Interviewer: How does a binder hold a site that combines a strand's hydrogen-bonding edge, nonpolar patches and scattered charges? The target is a UspA domain-containing protein from Aeromicrobium: MRSLLGLVTGSEDGDAAPRGPALPSRQSMAGVVPVDAVDERAREALGTALSMAPRRVVAVHVCRTPESARAFTRSWEEWEPGVPLVLLDPVRTDGDEVADSVADYVGRRHTAHQTLVVLTERPASSRSSRRPTSGAEALEAALLPLPHVVVCRHRTASSPAAPSPRPTVVPDLP

The starting design is a 77-residue minibinder: QRTIFRIALEVFQRARDDRDPRLLDNQFVPSPDGDKIRVRVIFRDRENAADDGSEERYALITIETEDGDFRFVFRIN

The predicted pose of the binder on its target:
């Protein structure tokens, strides 16, 4: 029996070392959706986040000027997605301003709960270089150092830019 | 959807317990809708970005579906 070691006390105390993230439950997960524009990508990202963290989803948008903040807020209110919008001031950085501002916001929301950050990538049908300059990669890089964050990147399968040959469907009766 | 994230967490938990995450690579998990779902788990050591010699460990979980791909990344240490 190894339980007879005199180290049964204190040796399992992990106070000194940070632990990796606990496995989150859906009820304890908060959702954050960075949004650059009110468009189909925003709709898809919100839908994904709501399906995974339904009670605590917020959208964040980085604004440089009060005028753009008001314009974006107006578009958000006209859309009425049922998700709160948080406007962020840009942080000073030599890196990606949007990514670092979102990561600053998420980092300041220190909680006992995990944060799910949902990003949607649209496959660029006409510009293959879109992947290397994707905002999602910059966001992921800025968020990964945060121990309470899960980054989800979602790429939808349907692309309207390339009508692939569809299998011929024989019409069914009735 | 909702099932996708739950599958990702379950696969990750198994991968941590088995010590050999490659055994979970390329597994197909049936969805409630009957679609095939390919799940892939990769553990990755990121070289020290802070120049102190420490390594950060990350889990990458990719779930490929007929409706799109999901990629989950998070720090595990």
């Amino acid at each position: 029996m190894r339980s007879l070691l005199g180290l049964v006390t204190g040796s399992e105390d992990g106070d000194a070392a940070p632990r990796g993230p606990a496995l989150p439950s859906r009820q304890s997960m908060a959702g954050v959706v960075p949004v650059d524009a009110v468009d189909e990508r925003a709709r898809e990202a919100l839908g994904t986040a709501l399906s995974m963290a339904p009670r605590r989803v917020v959208a964040v948008h980085v604004c440089r000027t009060p005028e753009s903040a008001r314009a974006f807020t107006r578009s958000w209110e006209e859309w009425e997605p049922g998700v709160p919008l948080v406007l962020l001031d840009p942080v000073r950085t030599d890196g990606d301003e949007v990514a670092d501002s979102v990561a600053d916001y998420v980092g300041r929301r220190h909680t006992a709960h995990q944060t799910l950050v949902v990003l949607t990538e649209r496959p660029a049908s006409s510009r293959s270089s879109r992947r290397p300059t994707s905002g999602a990669e910059a966001l992921e890089a800025a968020l990964l150092p945060l121990p309470h964050v899960v980054v989800c990147r979602h790429r939808t399968a349907s692309s309207p830019a390339a009508p692939s040959p569809r299998p011929t469907v024989v019409p069914d009766l009735p | 959807q909702r099932t996708i994230f739950r599958i990702a967490l379950e696969v990750f938990q198994r991968a941590r317990d088995d010590r050999d995450p490659r055994l979970l690579d390329n597994q197909f998990v049936p969805s409630p809708d009957g679609d095939k779902i390919r799940v892939r788990v990769i553990f990755r050591d990121r070289e020290n970005a802070a120049d102190d010699g420490s390594e950060e460990r990350y889990a990458l979980i990719t779930i490929e579906t007929e409706d799109g791909d999901f990629r989950f990344v998070f720090r595990i240490n």

Designer: Its fourth strand pairs with the target's backbone between Val151 and Arg155, while its first helix lies against target Leu23, Pro24, Met29 and Met52. Every structure and effect here is computed, with no experimental confirmation.

Interviewer: Does the first mutation, I4L, damage the interface?

Designer: No, it is predicted to benefit binding. Ile4, in the binder's first helix, has no stable target contact, whereas leucine grazes target Met52 in a shifted pose. So light a touch hardly explains the gain. This design becomes the incumbent, the best so far and the basis for subsequent steps.

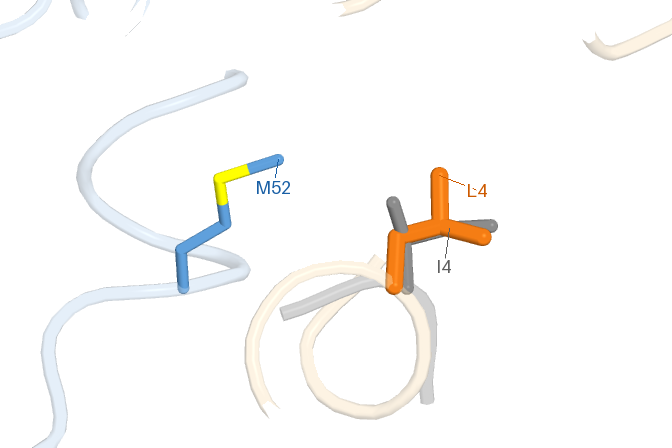
I4L near target Met52, with the old side chain gray, the new one orange and target residues blue. These views use one predicted model apiece and draw its polar contacts as dashes; some don't hold up in repeat predictions, and the text doesn't count them.

Interviewer: Is F70P expected to increase affinity?

Designer: No, a large decrease is expected. Binder Phe70, on the fourth strand, nestles among target Thr48, Met52, Cys152 and His154. With proline, no reliable bound arrangement emerges. It probably both empties that space and distorts the pairing strand.

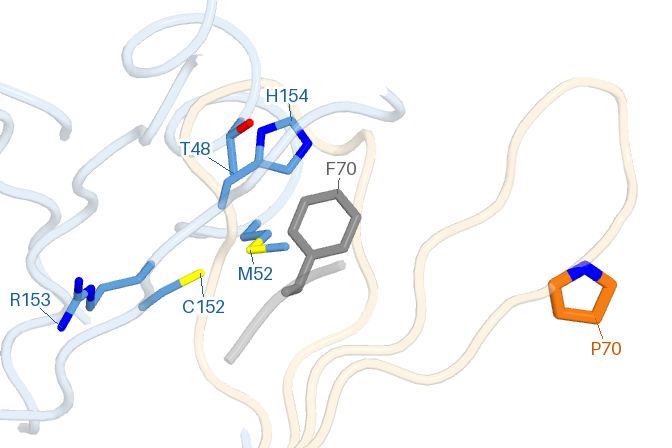
F70P overlaid on the earlier pose, near target Thr48, Met52, Cys152 and His154.

Interviewer: How would you characterise R75F?

Designer: Unfavourable: modelled binding suffers. Binder Arg75, further along that strand, hydrogen-bonds to the backbone of target Pro145. Phenylalanine rests on target Pro147 instead and the pose moves, apparently a poor exchange.

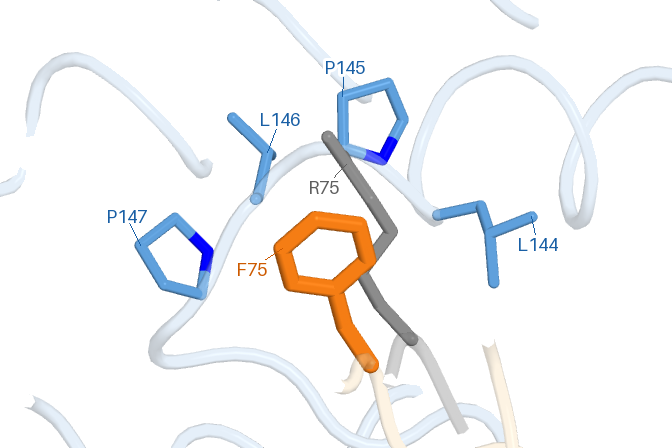
R75F beside target Leu144 through Pro147.

Interviewer: Is Q1L affinity-enhancing, reducing or neutral?

Designer: Affinity-reducing, by prediction. Binder Gln1, in the opening loop, only brushes target Thr48, Ser51 and Met52. Leucine settles against the first two as the binder shifts. Both are polar, so they may offer it little.

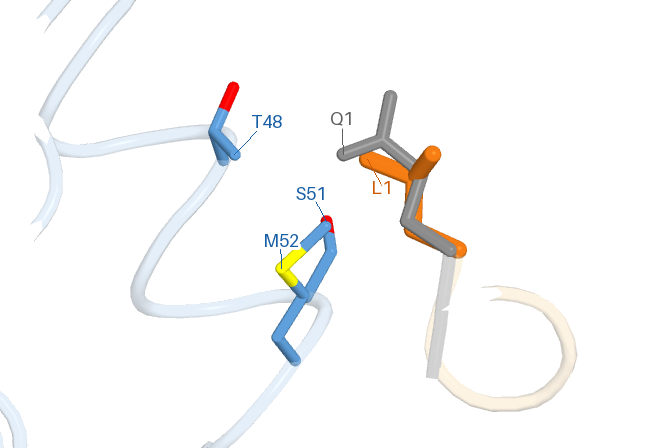
Q1L near target Thr48, Ser51 and Met52.

Interviewer: Verdict on R2D?

Designer: Predicted to be detrimental. Arg2, in the same binder loop, skims target Ser51, while aspartate forms a salt bridge with target Arg26. The accompanying change of pose may cost more than the charge pair returns.

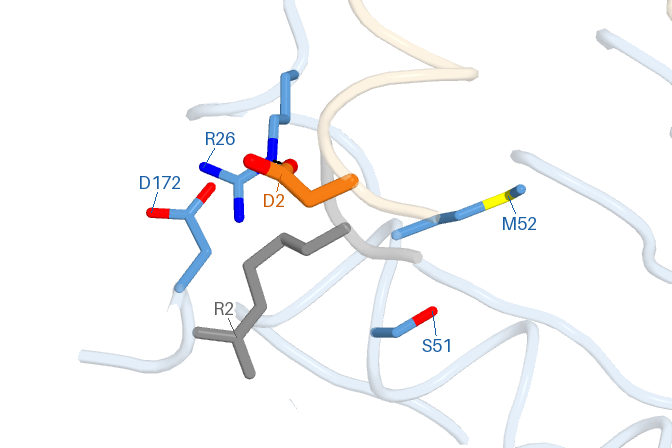
R2D with target Arg26, Ser51, Met52 and Asp172.

Interviewer: Is the Q27E version a better binder than the incumbent?

Designer: No, it is modelled as poorer. Neither glutamine nor glutamate at this position in the binder's first strand keeps a target contact. The pose moves, but the contacts leave the loss unexplained.

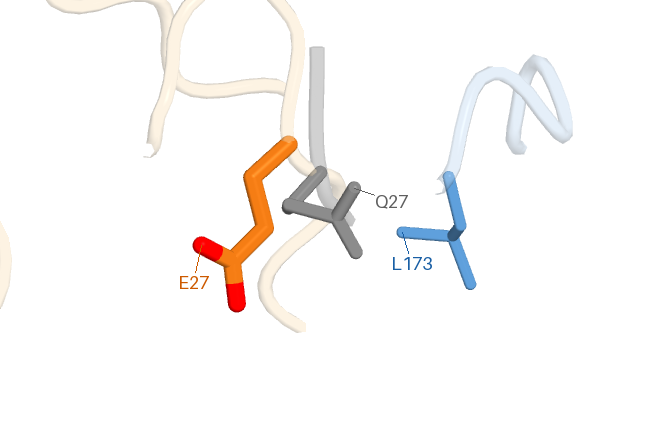
Q27E with target Leu173.

Interviewer: Does Q1M harm the interface?

Designer: Yes, binding is expected to suffer. Methionine lies against target Ser51, replacing glutamine's light touches, and the repositioned binder brings its Phe12 and Arg16 onto target Leu23. As with leucine, a nonpolar first residue seems to encourage a less favourable pose.

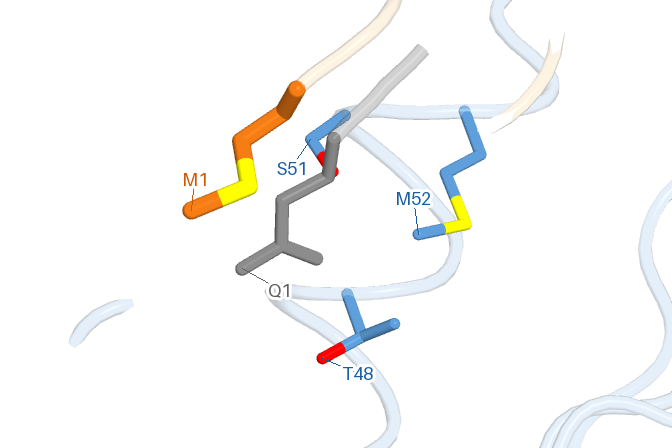
Q1M near target Thr48, Ser51 and Met52.

Interviewer: Should R6D raise affinity?

Designer: Yes, an increase is expected. Binder Arg6, on the first helix, has no lasting target contact, but aspartate forms a salt bridge with target Arg26. The pose adjusts, adding binder Thr3 against target Met52 and binder Phe5 against Arg26. Aspartate at position 2 reaches the same arginine yet loses, so placement probably matters as well as charge. R6D joins I4L in the incumbent.

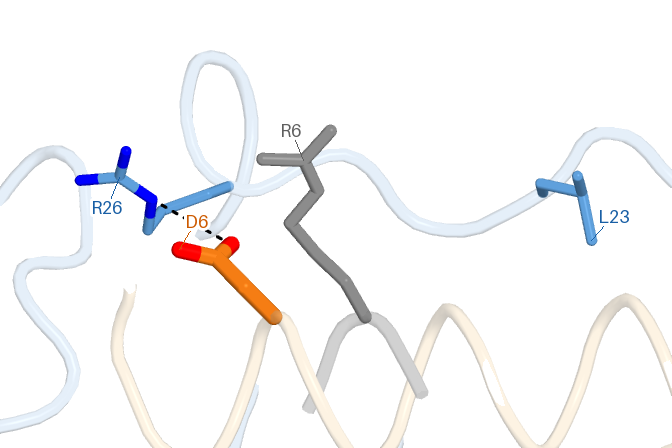
R6D with target Leu23 and Arg26.

Interviewer: What is the effect of F5K?

Designer: Strongly unfavourable for predicted binding. Phe5, on the binder's helix, presses against target Arg26, Met29 and Met52. Lysine lies by target Thr48 and Ser51 instead, and the displaced helix loses the contacts of its Leu9 with target Pro24 and its Gln13 with target Leu23. The methionine patch probably cannot accommodate a charge.

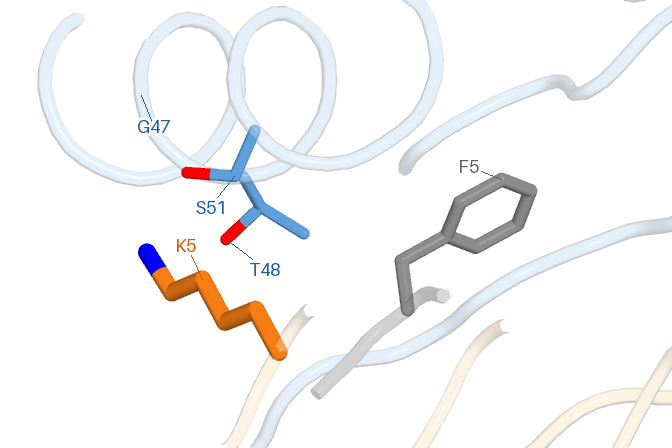
F5K near target Gly47, Thr48 and Ser51.

Interviewer: Which category does Y58K fall into?

Designer: Affinity-reducing, as computed. Tyr58, on the binder's third strand, covers target Leu144 and hydrogen-bonds to its backbone. Lysine still touches Leu144 but trades that bond for a salt bridge with target Glu140, while binder Val73 loses its own Leu144 contact. The bridge apparently cannot compensate.

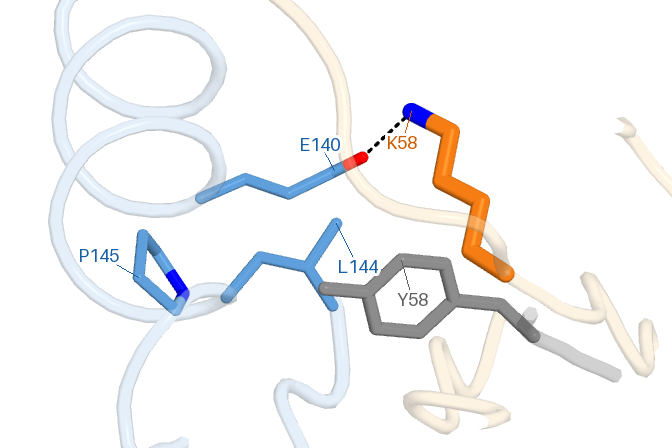
Y58K with target Glu140, Leu144 and Pro145.

Interviewer: Your verdict on V73I?

Designer: Neutral in the prediction, so the incumbent stays. Binder Val73 touches target Leu144 and pairs with the backbone of target Val151. Isoleucine, also branched and suited to strands, keeps both and reaches target Glu140 without evident benefit.

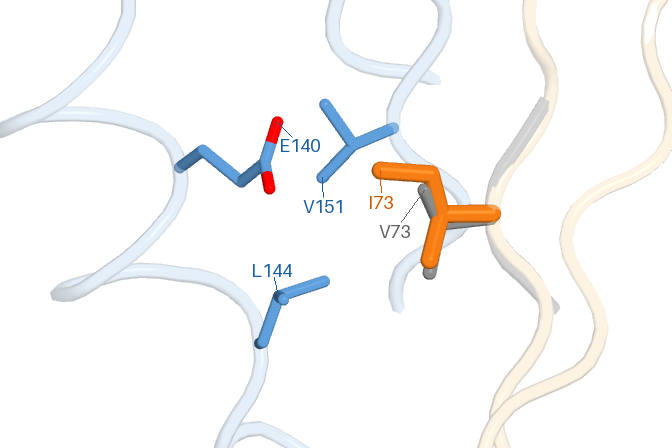
V73I with target Glu140, Leu144 and Val151.

Interviewer: Does the R2L version bind better than the incumbent?

Designer: No, they are predicted to be on par. Binder Arg2 has no persistent target contact in the current pose. Leucine meets target Leu5, near the chain's start, but that seems to add little, and it is not kept.

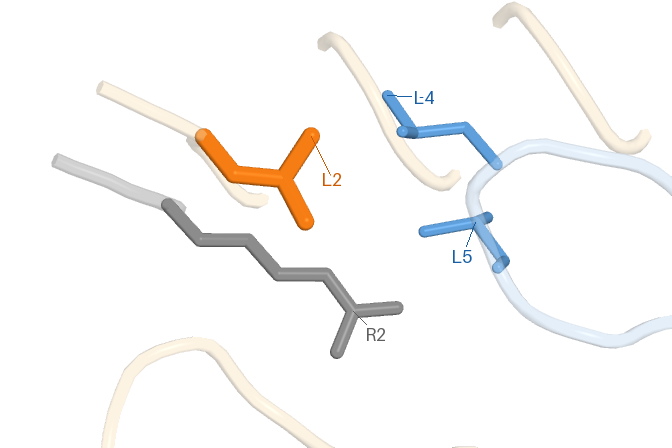
R2L near target Leu4 and Leu5.

Interviewer: Does G68E damage the interface?

Designer: No, modelled binding holds about level. Gly68, in the loop before the binder's fourth strand, lightly touches target Arg155, Thr156 and Ala157. Glutamate leans on target His154 and hydrogen-bonds to it, perhaps only repaying the cost of shedding water. Glycine stays.

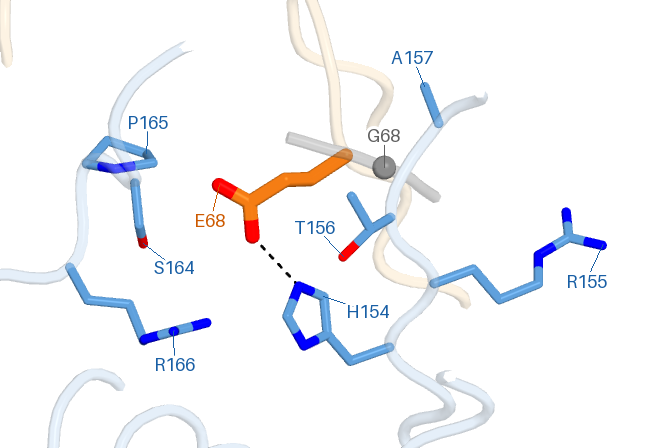
G68E beside target His154 through Ala157.

Interviewer: Would you expect higher affinity from V73P?

Designer: No, a decrease is expected. Proline touches target Glu140, Leu144 and Val151, but valine's backbone bond to Val151 disappears, and binder Tyr58 and Arg75 lose their hydrogen bonds as the pose shifts. Since isoleucine is tolerated, the likely cause is proline's constrained backbone, which has no amide hydrogen to donate.

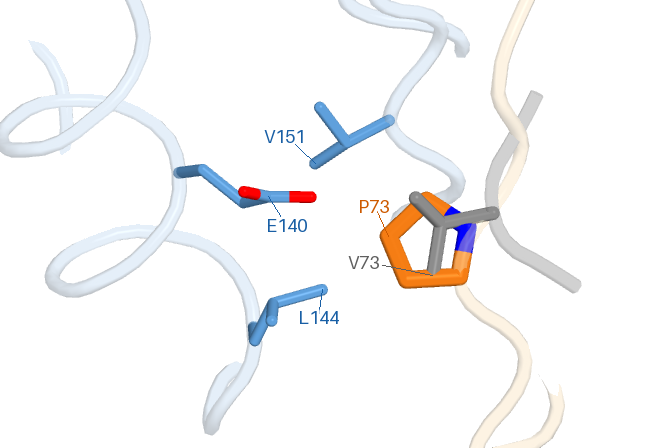
V73P with target Glu140, Leu144 and Val151.

Interviewer: How does R71F affect binding?

Designer: Neutrally: computed binding is about the same, and the mutation is not kept. Binder Arg71, on the pairing strand, forms a salt bridge with target Glu140 but sits near the like charge of target Arg153. Phenylalanine keeps the backbone bond to Arg153 and lies against it and target Arg155. New packing and less repulsion may offset losing both that bridge and binder Asp69's bridge to Arg155.

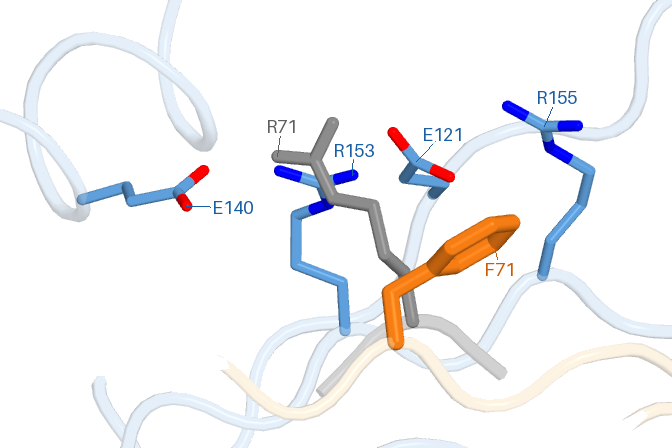
R71F with target Glu121, Glu140, Arg153 and Arg155.

Interviewer: How would you categorise F5D?

Designer: Sharply affinity-reducing, by prediction. Aspartate gives up the ring's contacts with target Arg26, Met29 and Met52, lying by target Thr48 and hydrogen-bonding to target Ser51 as the helix moves. Both charges fare badly here, which suggests that losing the large nonpolar group is what matters.

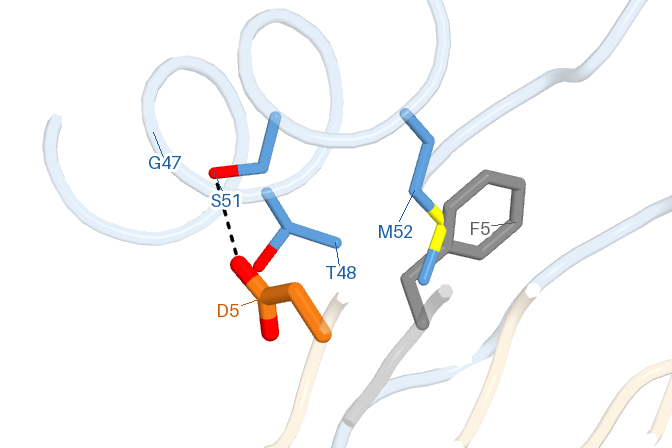
F5D near target Gly47, Thr48, Ser51 and Met52.

Interviewer: And the verdict on L4M?

Designer: Expected to be neutral. Binder Leu4 sits against target Met52 in the incumbent, while methionine only grazes it. Binder Arg2 and Glu10 gain contacts with the target's own Leu4, possibly compensating. The binder keeps its leucine.

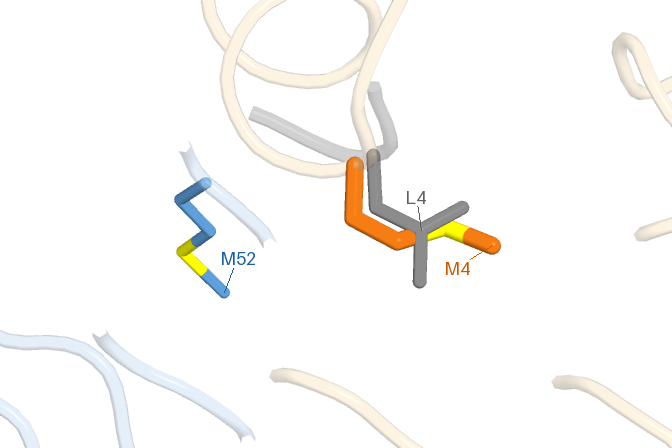
L4M near target Met52.

Interviewer: Is the F72Y version the better binder?

Designer: No, it is predicted to be far poorer. Binder Phe72, on the fourth strand, fits among target Met52, Leu116, Val150 and Cys152. Tyrosine loses Leu116, and the shifted pose separates binder Phe70 from Cys152 and binder Thr3 from Met52. This nonpolar pocket probably lacks room or a partner for the hydroxyl.

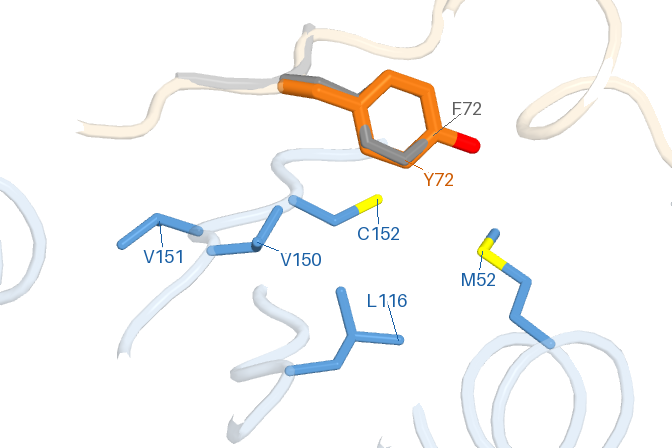
F72Y among target Met52, Leu116, Val150 and Cys152.

Interviewer: Which design comes out best overall?

Designer: The one carrying I4L and R6D, predicted to bind far better than the start, with a confidently modelled interface: QRTLFDIALEVFQRARDDRDPRLLDNQFVPSPDGDKIRVRVIFRDRENAADDGSEERYALITIETEDGDFRFVFRIN

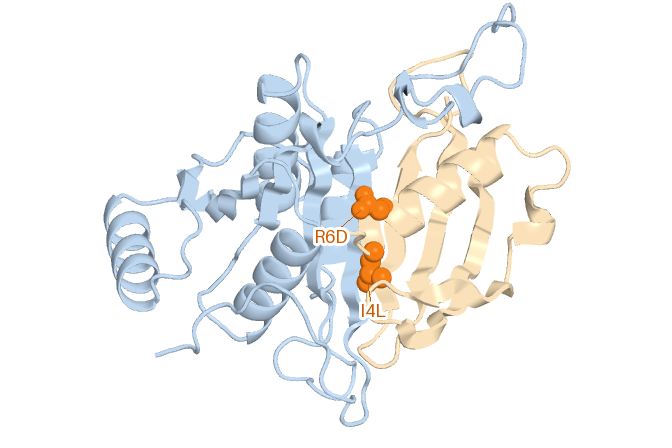
The final complex, with the target pale blue, the binder pale orange and the side chains changed by I4L and R6D as orange spheres.

Interviewer: So what does this target want from a binder?

Designer: The predictions favour a regular strand, with binder residues 69, 71 and 73 pairing to the backbone of target Arg155, Arg153 and Val151. They favour phenylalanines at binder positions 5, 70 and 72 around target Met52, with leucine or methionine at 4. Around that core, they prefer aspartate at 6 facing target Arg26, and binder Tyr58 and Arg75 hydrogen-bonding to the backbone of target Leu144 and Pro145.

The binder tolerates leucine at 2, glutamate at 68, phenylalanine at 71 and isoleucine at 73, with no predicted gain. The predictions argue most against charge at 5, a hydroxyl at 72 and proline in the pairing strand, and also against leucine or methionine at 1, aspartate at 2 and glutamate at 27. A new contact, even a salt bridge, needs weighing against whatever it displaces.